Side-chain swaps in a minibinder against a DUF952 domain-containing protein

The starting design is a helical minibinder of 76 residues that rests its third helix, and part of its second, against a DUF952 domain-containing protein from Pentapetalae. All structures and outcomes here are computed, not measured by experiment.

Target sequence: MSELVYRISTAKEWEELQSNGSSFGGDLDKSSAFIHLSKLDQVRSTLENFFLNSKEELYLLQIDAKKLGDGLVYEIVDGKNSFPHFYGPSRSFVPLPLDAVTKAEKLTLTDGRFSCSLLD

Starting binder sequence: GAERVYREIEALYEELKRLAEAGNDPERVVELWEELAPLFAEFFASDDIKEEQEEEAYQMRPYASYAYMKAANMLN

Co-folded model of the target and the binder:
Amino acid sequence: MSELVYRISTAKEWEELQSNGSSFGGDLDKSSAFIHLSKLDQVRSTLENFFLNSKEELYLLQIDAKKLGDGLVYEIVDGKNSFPHFYGPSRSFVPLPLDAVTKAEKLTLTDGRFSCSLLD
Amino acid sequence: GAERVYREIEALYEELKRLAEAGNDPERVVELWEELAPLFAEFFASDDIKEEQEEEAYQMRPYASYAYMKAANMLN
């Protein structure tokens, strides 16, 4: 069974990914030179901590880790939890490929709680 | 060269790490990331990087970006 990782994406980023076949993510991904991803059990807390005030619609992208290959690296960033990050060869900055996305679902926010079928 | 840029990164990262660990001064953490991001880009573009400094910088950058993300959230 293939390993899955997740991208919390704005509608704009998701549209760019579909239109171009790849996407360099958002401002933080570009300035840090890697694509930030999440494990499934990290998605809800990430949404609650960083996306409650988003002005744009959000999508949860399910991503096949096999398609990211050696570019997928799990890194500890808070002394405790490891997060999946996507890099190019030699830690270069490369875009997230559309062909790695296996599902995409719009996130809905009700009473401070994000939902979609991937989180249920 | 890479050595000079690394020393700048190291100094700024030490301050950022101290503030982030204490949960202090999120505005300064944001400023430090804004300075660090282009320095990381300059460092990794250099052709005279020492292996041990390269490995350290690879560990610093994701920590600093996460600290920035938390600090920016605190300011909203």

From the binder's second helix, Trp33 and Ala37 meet a target helix around Ser31. Along the third, Tyr58 lies against target Arg91, Arg61 hydrogen-bonds to the backbone of target Ser32, and Pro62, Ser65 and Tyr66 face target Phe34, His36 and Val77, respectively. Farther on, binder Tyr68, Met69, Lys70 and Asn73 between them cover target Leu28 and Phe50. Each design is made from the best so far, called the incumbent.

1. Pro62Arg replaces a third-helix proline that rests on target Phe34 and Glu75. Given this swap, the design is expected to fall far short of the incumbent in binding the target. No reliable bound arrangement emerges. Although arginine could in principle pair with Glu75, its long, charged side chain probably fits poorly beside the Phe34 ring. Pro62 stays.

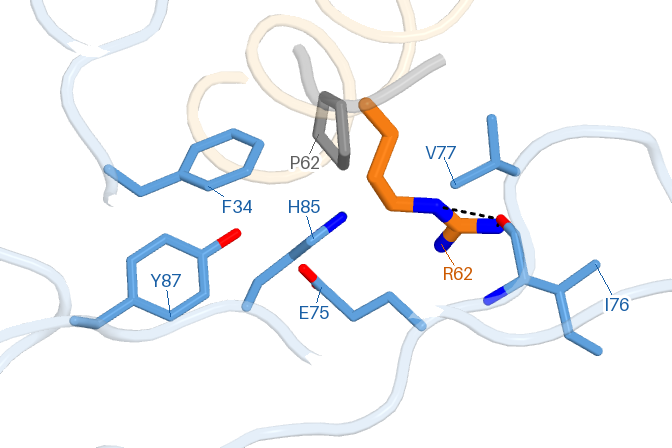
Pro62Arg is shown with the old side chain in gray, the new one in orange and target residues, including Phe34 and Glu75, in blue. Each close-up shows one of several predicted models, with close polar atoms joined by dashes; only those that persist from model to model count as bonds in the text.

2. Ser65Leu+Met69Arg alters successive turns of the third helix, where the serine hydrogen-bonds to target His36 and the methionine touches target Leu28 and Phe50. With these swaps, predicted binding comes out much weaker than for the incumbent, and both are dropped. The binder cannot be placed with confidence. Losing the hydroxyl or putting a charge between hydrophobic side chains could each be responsible.

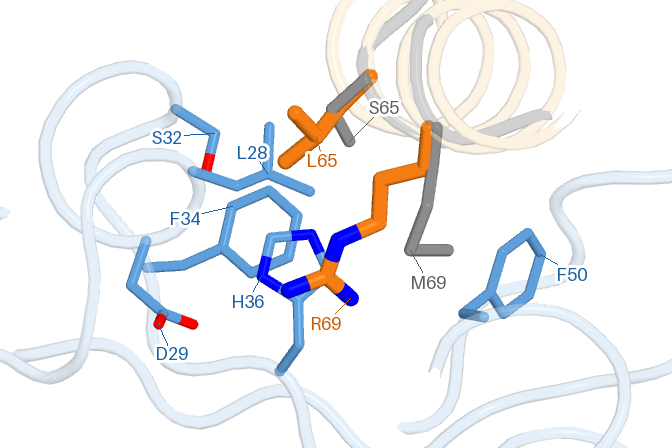
Ser65Leu+Met69Arg is laid onto the incumbent's pose, near target Leu28, His36 and Phe50.

3. Trp33Asn+Tyr66Met removes two aromatic side chains. The tryptophan covers target Leu28, Ser31 and Ser32 and hydrogen-bonds to Ser31, while the tyrosine meets target Val77 and Asp78. Against the incumbent, the pair likely loses heavily on binding and is not kept. Its position on the target is uncertain. The smaller replacements plausibly give up too much packing surface, though their shares cannot be separated.

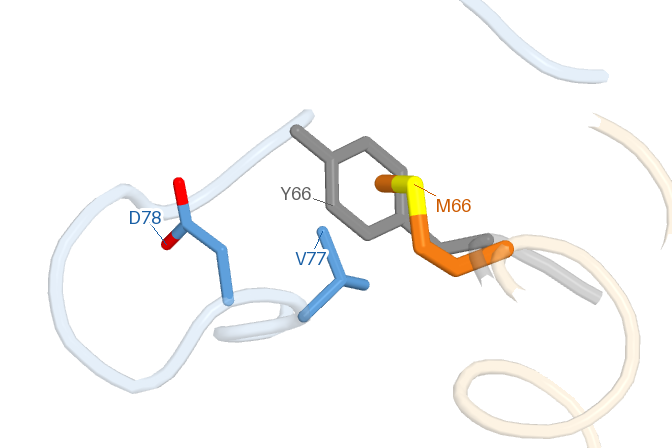
Tyr66Met is shown with target Val77 and Asp78.

4. Tyr58Arg exchanges a third-helix ring that leans on target Arg91 and hydrogen-bonds to the backbone of target Ser90. Given this swap, the design is expected to roughly equal the incumbent in binding, so Tyr58 remains. The arginine still touches Arg91, but loses the hydrogen bond and brings like charges together. The contacts do not explain why this costs so little.

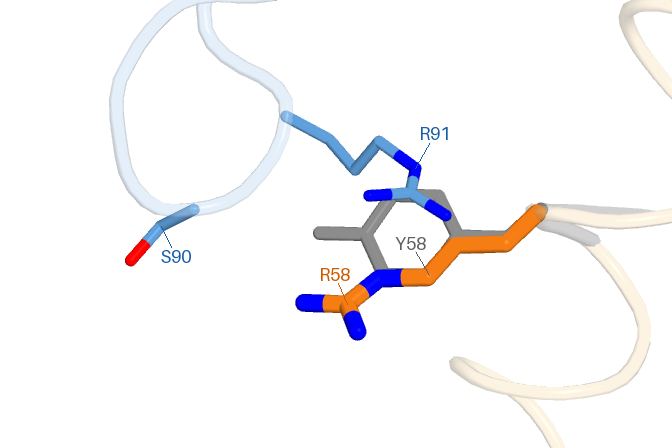
Tyr58Arg is shown with target Ser90 and Arg91.

5. Tyr58His+Lys70Arg changes the same tyrosine, beside target Ser90 and Arg91, and a lysine farther along the helix that touches target Phe50. With this pair, predicted binding comes out stronger, and the design becomes the incumbent. His58 keeps the Arg91 contact without the Ser90 bond, and Arg70 reaches target Asn49 as well as Phe50. Binder Ser65 now touches target Leu28, and binder Tyr66 trades target Asp78 for His36 and Phe83. The helix may be seated more closely, but neither swap can be credited alone.

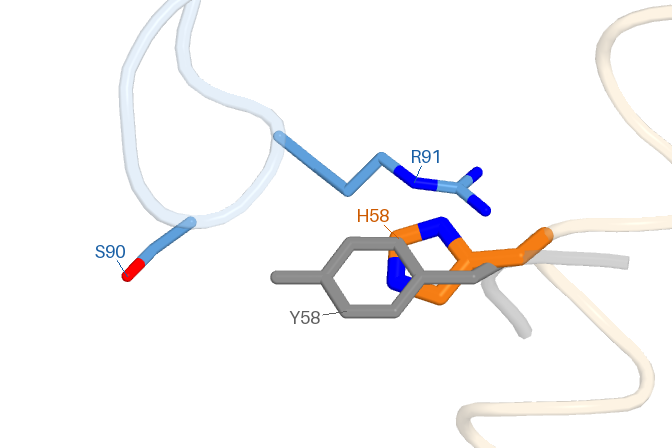
Tyr58His is shown with target Ser90 and Arg91.

6. Tyr68Val shortens a third-helix side chain that lies on target Leu28. Against the incumbent, it likely wins on binding and is carried forward. Valine preserves the Leu28 contact, and binder Met69 gains one with target His36. A compact hydrophobic group seems sufficient here, and removing the ring may let its neighbors settle against the target.

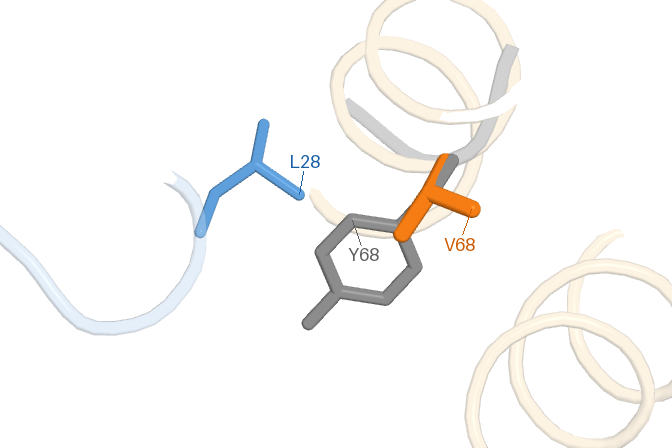
Tyr68Val is shown with target Leu28.

7. Tyr66Gln+Val68Gly removes that valine from target Leu28 and replaces a tyrosine that now contacts target His36, Phe50, Val77 and Phe83 and hydrogen-bonds to His85. Given both swaps, the design is expected to bind far less well than the incumbent, which stands. No dependable pose is found. Glutamine is probably a poor substitute for a ring among aromatic neighbors, while glycine offers no side chain and can loosen a helix. Either or both may matter.

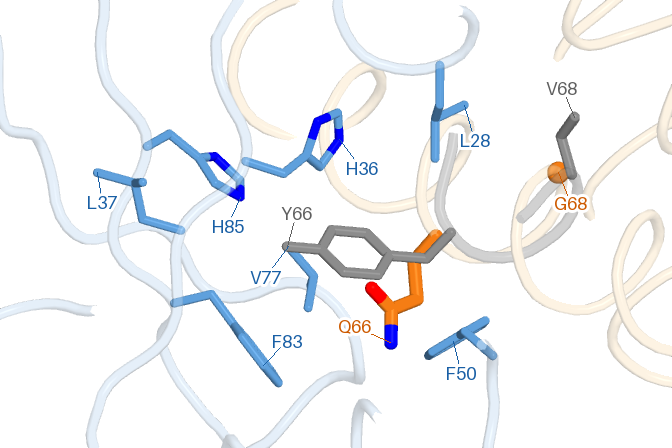
Tyr66Gln+Val68Gly is shown with target Leu28, His36, Phe50, Val77, Phe83 and His85.

8. Ser65His puts a ring in place of the small residue that touches target Leu28 and hydrogen-bonds to target His36. With this swap, computed binding comes out far weaker than for the incumbent, and serine is retained. The binder has no well-defined placement. Histidine can also form hydrogen bonds, so the likely difficulty is that it lacks the room or geometry to do so here.

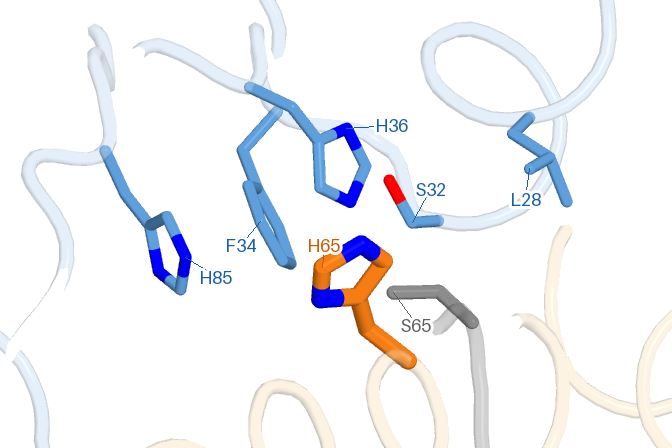
Ser65His is shown with target Leu28, Ser32, Phe34, His36 and His85.

9. Arg70Pro replaces the arginine lying along target Asn49 and Phe50. Against the incumbent, it likely loses on binding by a wide margin, so Arg70 stays. Proline touches only Phe50, and binder Tyr66 loses its own contact with that residue. Lacking a backbone amide hydrogen, proline probably distorts this stretch of the third helix.

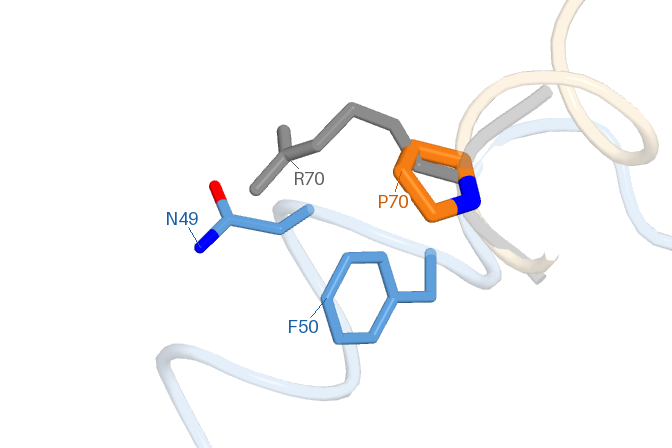
Arg70Pro is shown with target Asn49 and Phe50.

10. Pro62Val changes the proline that, in the incumbent, sits against target Phe34. Given this swap, the design is expected to surpass the incumbent in binding, and it takes over that role. Valine keeps the Phe34 contact. Elsewhere, binder His58 gains hydrogen bonds to target Glu75 and Tyr87, binder Glu55 forms a salt bridge with target Arg91, and binder Ala37 leaves target Ser31. Valine may preserve a compact nonpolar fit while letting the preceding helical turns align better with the target.

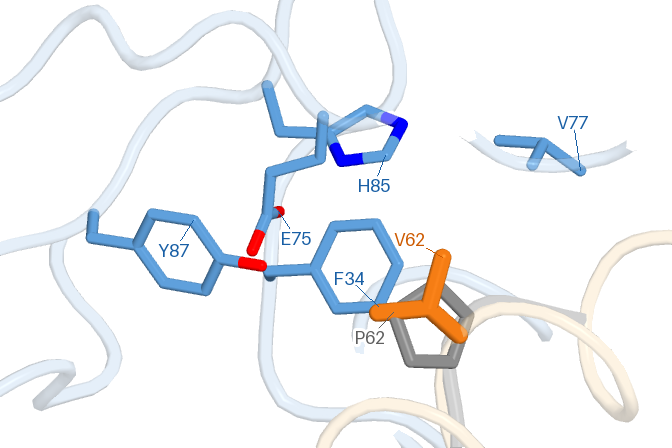
Pro62Val is shown with target Phe34, Glu75, Val77, His85 and Tyr87.

11. Tyr66Phe deletes the hydroxyl from a tyrosine that hydrogen-bonds to target His85 and nestles among His36, Phe50, Val77, Phe83 and His85. With this swap, predicted binding comes out weaker than for the incumbent, which keeps its tyrosine. Phenylalanine retains most of the packing but loses the hydrogen bond and the Phe50 contact, and binder Arg70 parts from target Asn49. The hydroxyl appears to help position the ring as well as supply a polar contact.

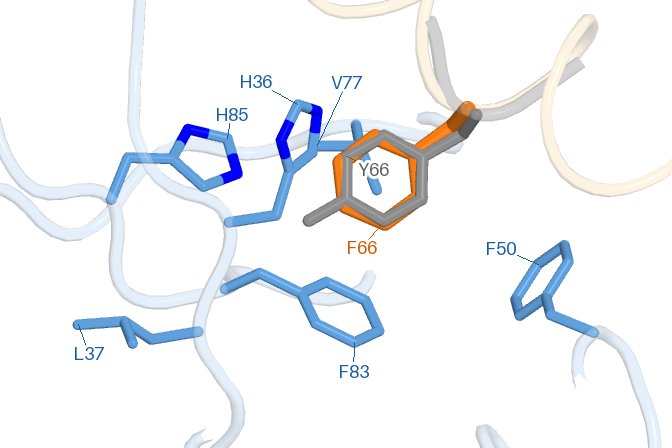
Tyr66Phe is shown with target His36, Phe50, Val77, Phe83 and His85.

12. Glu55Lys reverses the charge of the third-helix residue that forms a salt bridge with target Arg91. Against the incumbent, it likely ties on binding and is not adopted. Lysine makes no lasting contact with the target, but binder Glu54 takes up a salt bridge with Arg91, which probably compensates.

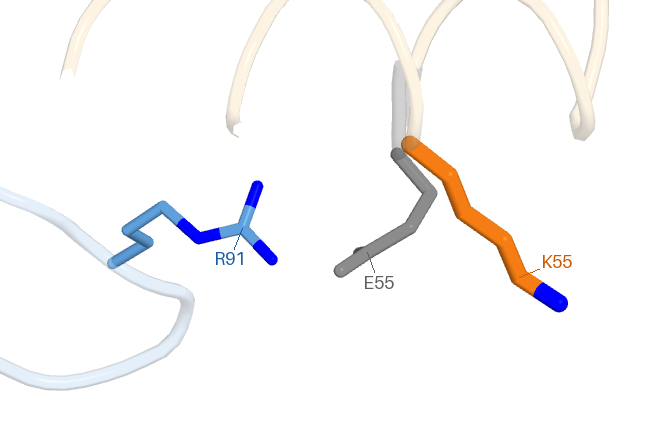
Glu55Lys is shown with target Arg91.

13. Ser65Gly+Met69Ile alters the serine that meets target Leu28 and His36 and the methionine that now spans target Leu28, Phe50 and Phe51. Given these swaps, the design is expected to fall far below the incumbent in binding, and neither is kept. Glycine only grazes Leu28 and loses the His36 bond, while isoleucine misses Phe51. Binder Trp33 also loses its hydrogen bond to target Ser31 and its contacts with Leu28 and Ser32. The pair thus seems to loosen the hold of both helices.

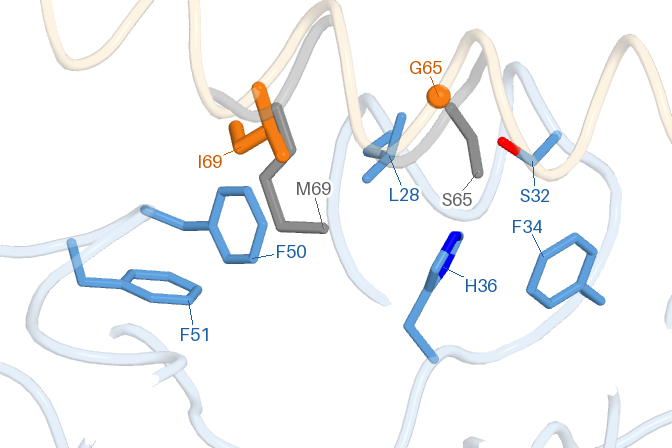
Ser65Gly+Met69Ile is shown with target Leu28, His36, Phe50 and Phe51.

14. Trp33Phe+Ser65Val puts nonpolar side chains in place of those that hydrogen-bond to target Ser31 and His36, respectively. With this pair, modeled binding comes out much weaker, and the incumbent is unchanged. Phe33 touches target Leu28 and Ser31, and Val65 touches target Leu28, Ser32 and His36, but both hydrogen bonds are gone. Binder Val62 picks up target Val77, while binder Tyr66 gains target Asp78 and loses His36, Phe83 and its bond to His85. This suggests a shifted helix whose new packing does not repay the losses, though either swap could be the cause.

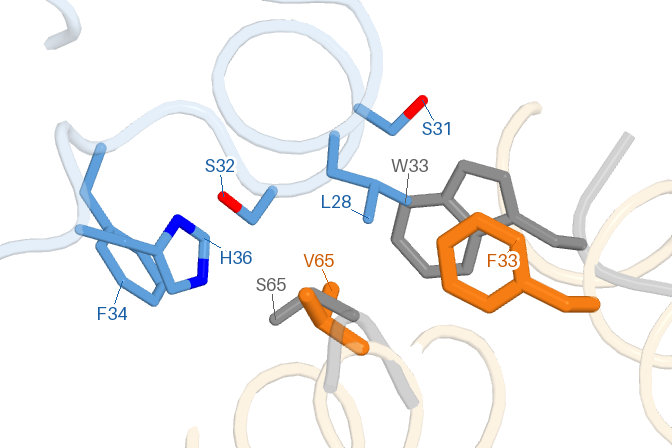
Trp33Phe+Ser65Val is shown with target Leu28, Ser31, Ser32, Phe34 and His36.

15. Glu55Asp shortens the acidic side chain paired with target Arg91. Against the incumbent, it likely draws level on binding, and Glu55 remains. Aspartate scarcely reaches Arg91, and binder Glu54 again supplies the salt bridge. As with Glu55Lys, the neighboring glutamate appears to be an adequate stand-in.

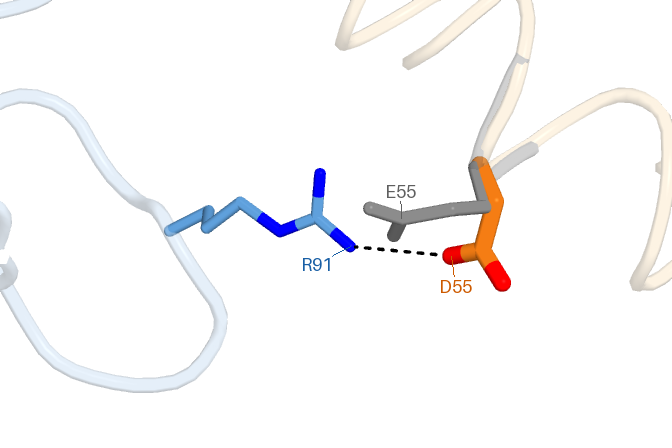
Glu55Asp is shown with target Arg91.

16. Tyr66Gly removes the whole side chain that lies among target His36, Phe50, Val77 and Phe83 and hydrogen-bonds to His85. Given this swap, the design is expected to trail far behind the incumbent in binding and is set aside. Glycine makes only glancing contact with Phe50. It presumably leaves the largely aromatic site empty and may also weaken the helix.

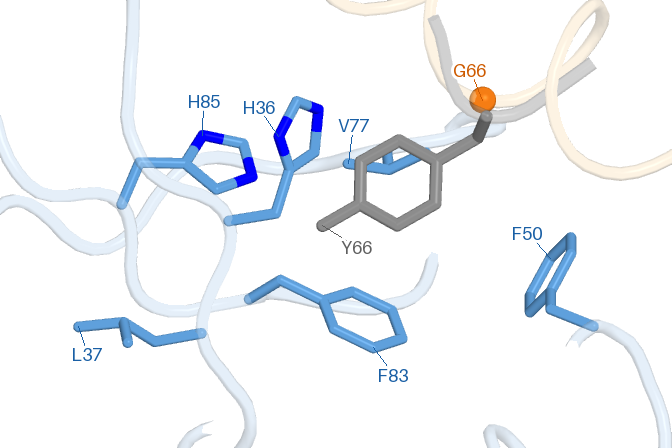
Tyr66Gly is shown with target His36, Phe50, Val77, Phe83 and His85.

The best design overall is design 10, which carries Tyr58His+Pro62Val+Tyr68Val+Lys70Arg. It is predicted to bind far better than the starting design, and its interface is modeled with confidence.

Final binder sequence: GAERVYREIEALYEELKRLAEAGNDPERVVELWEELAPLFAEFFASDDIKEEQEEEAHQMRVYASYAVMRAANMLN

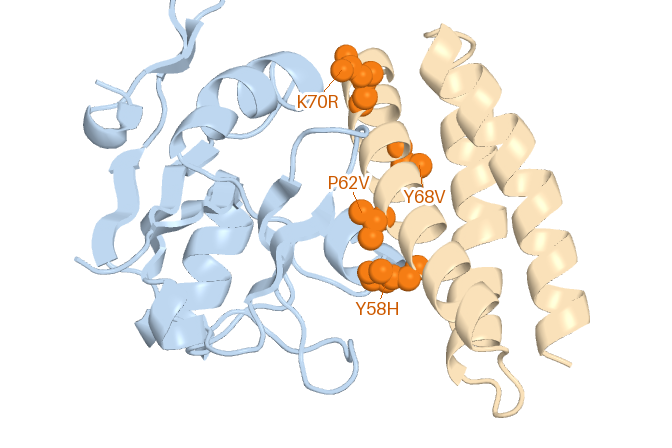
The final complex is shown with the target in pale blue, the binder in pale orange and the side chains that differ from the start as orange spheres.

For this target, the predictions favor a helix centered on binder Ser65 and Tyr66: a small hydrogen-bonding residue facing target His36, then a ring that fills the site by target Phe50, Val77 and Phe83 and offers a hydroxyl to His85. Around these they favor compact hydrophobic residues, with valine at binder positions 62 and 68 against target Phe34 and Leu28. Binder His58, bonded to target Glu75 and Tyr87, and Arg70, along target Asn49 and Phe50, are supported as a pair. Binder Trp33 and Met69 appear worth keeping for their broad packing around target Leu28, although neither is changed alone. Binder Arg61, Asn73 and Asn76 add hydrogen bonds to the target backbone whose value is untested, and position 55 is tolerant, probably because Glu54 can also reach target Arg91. The predictions disfavor arginine at binder position 62, bulk at 65, loss of the hydroxyl or ring at 66, and proline at 70.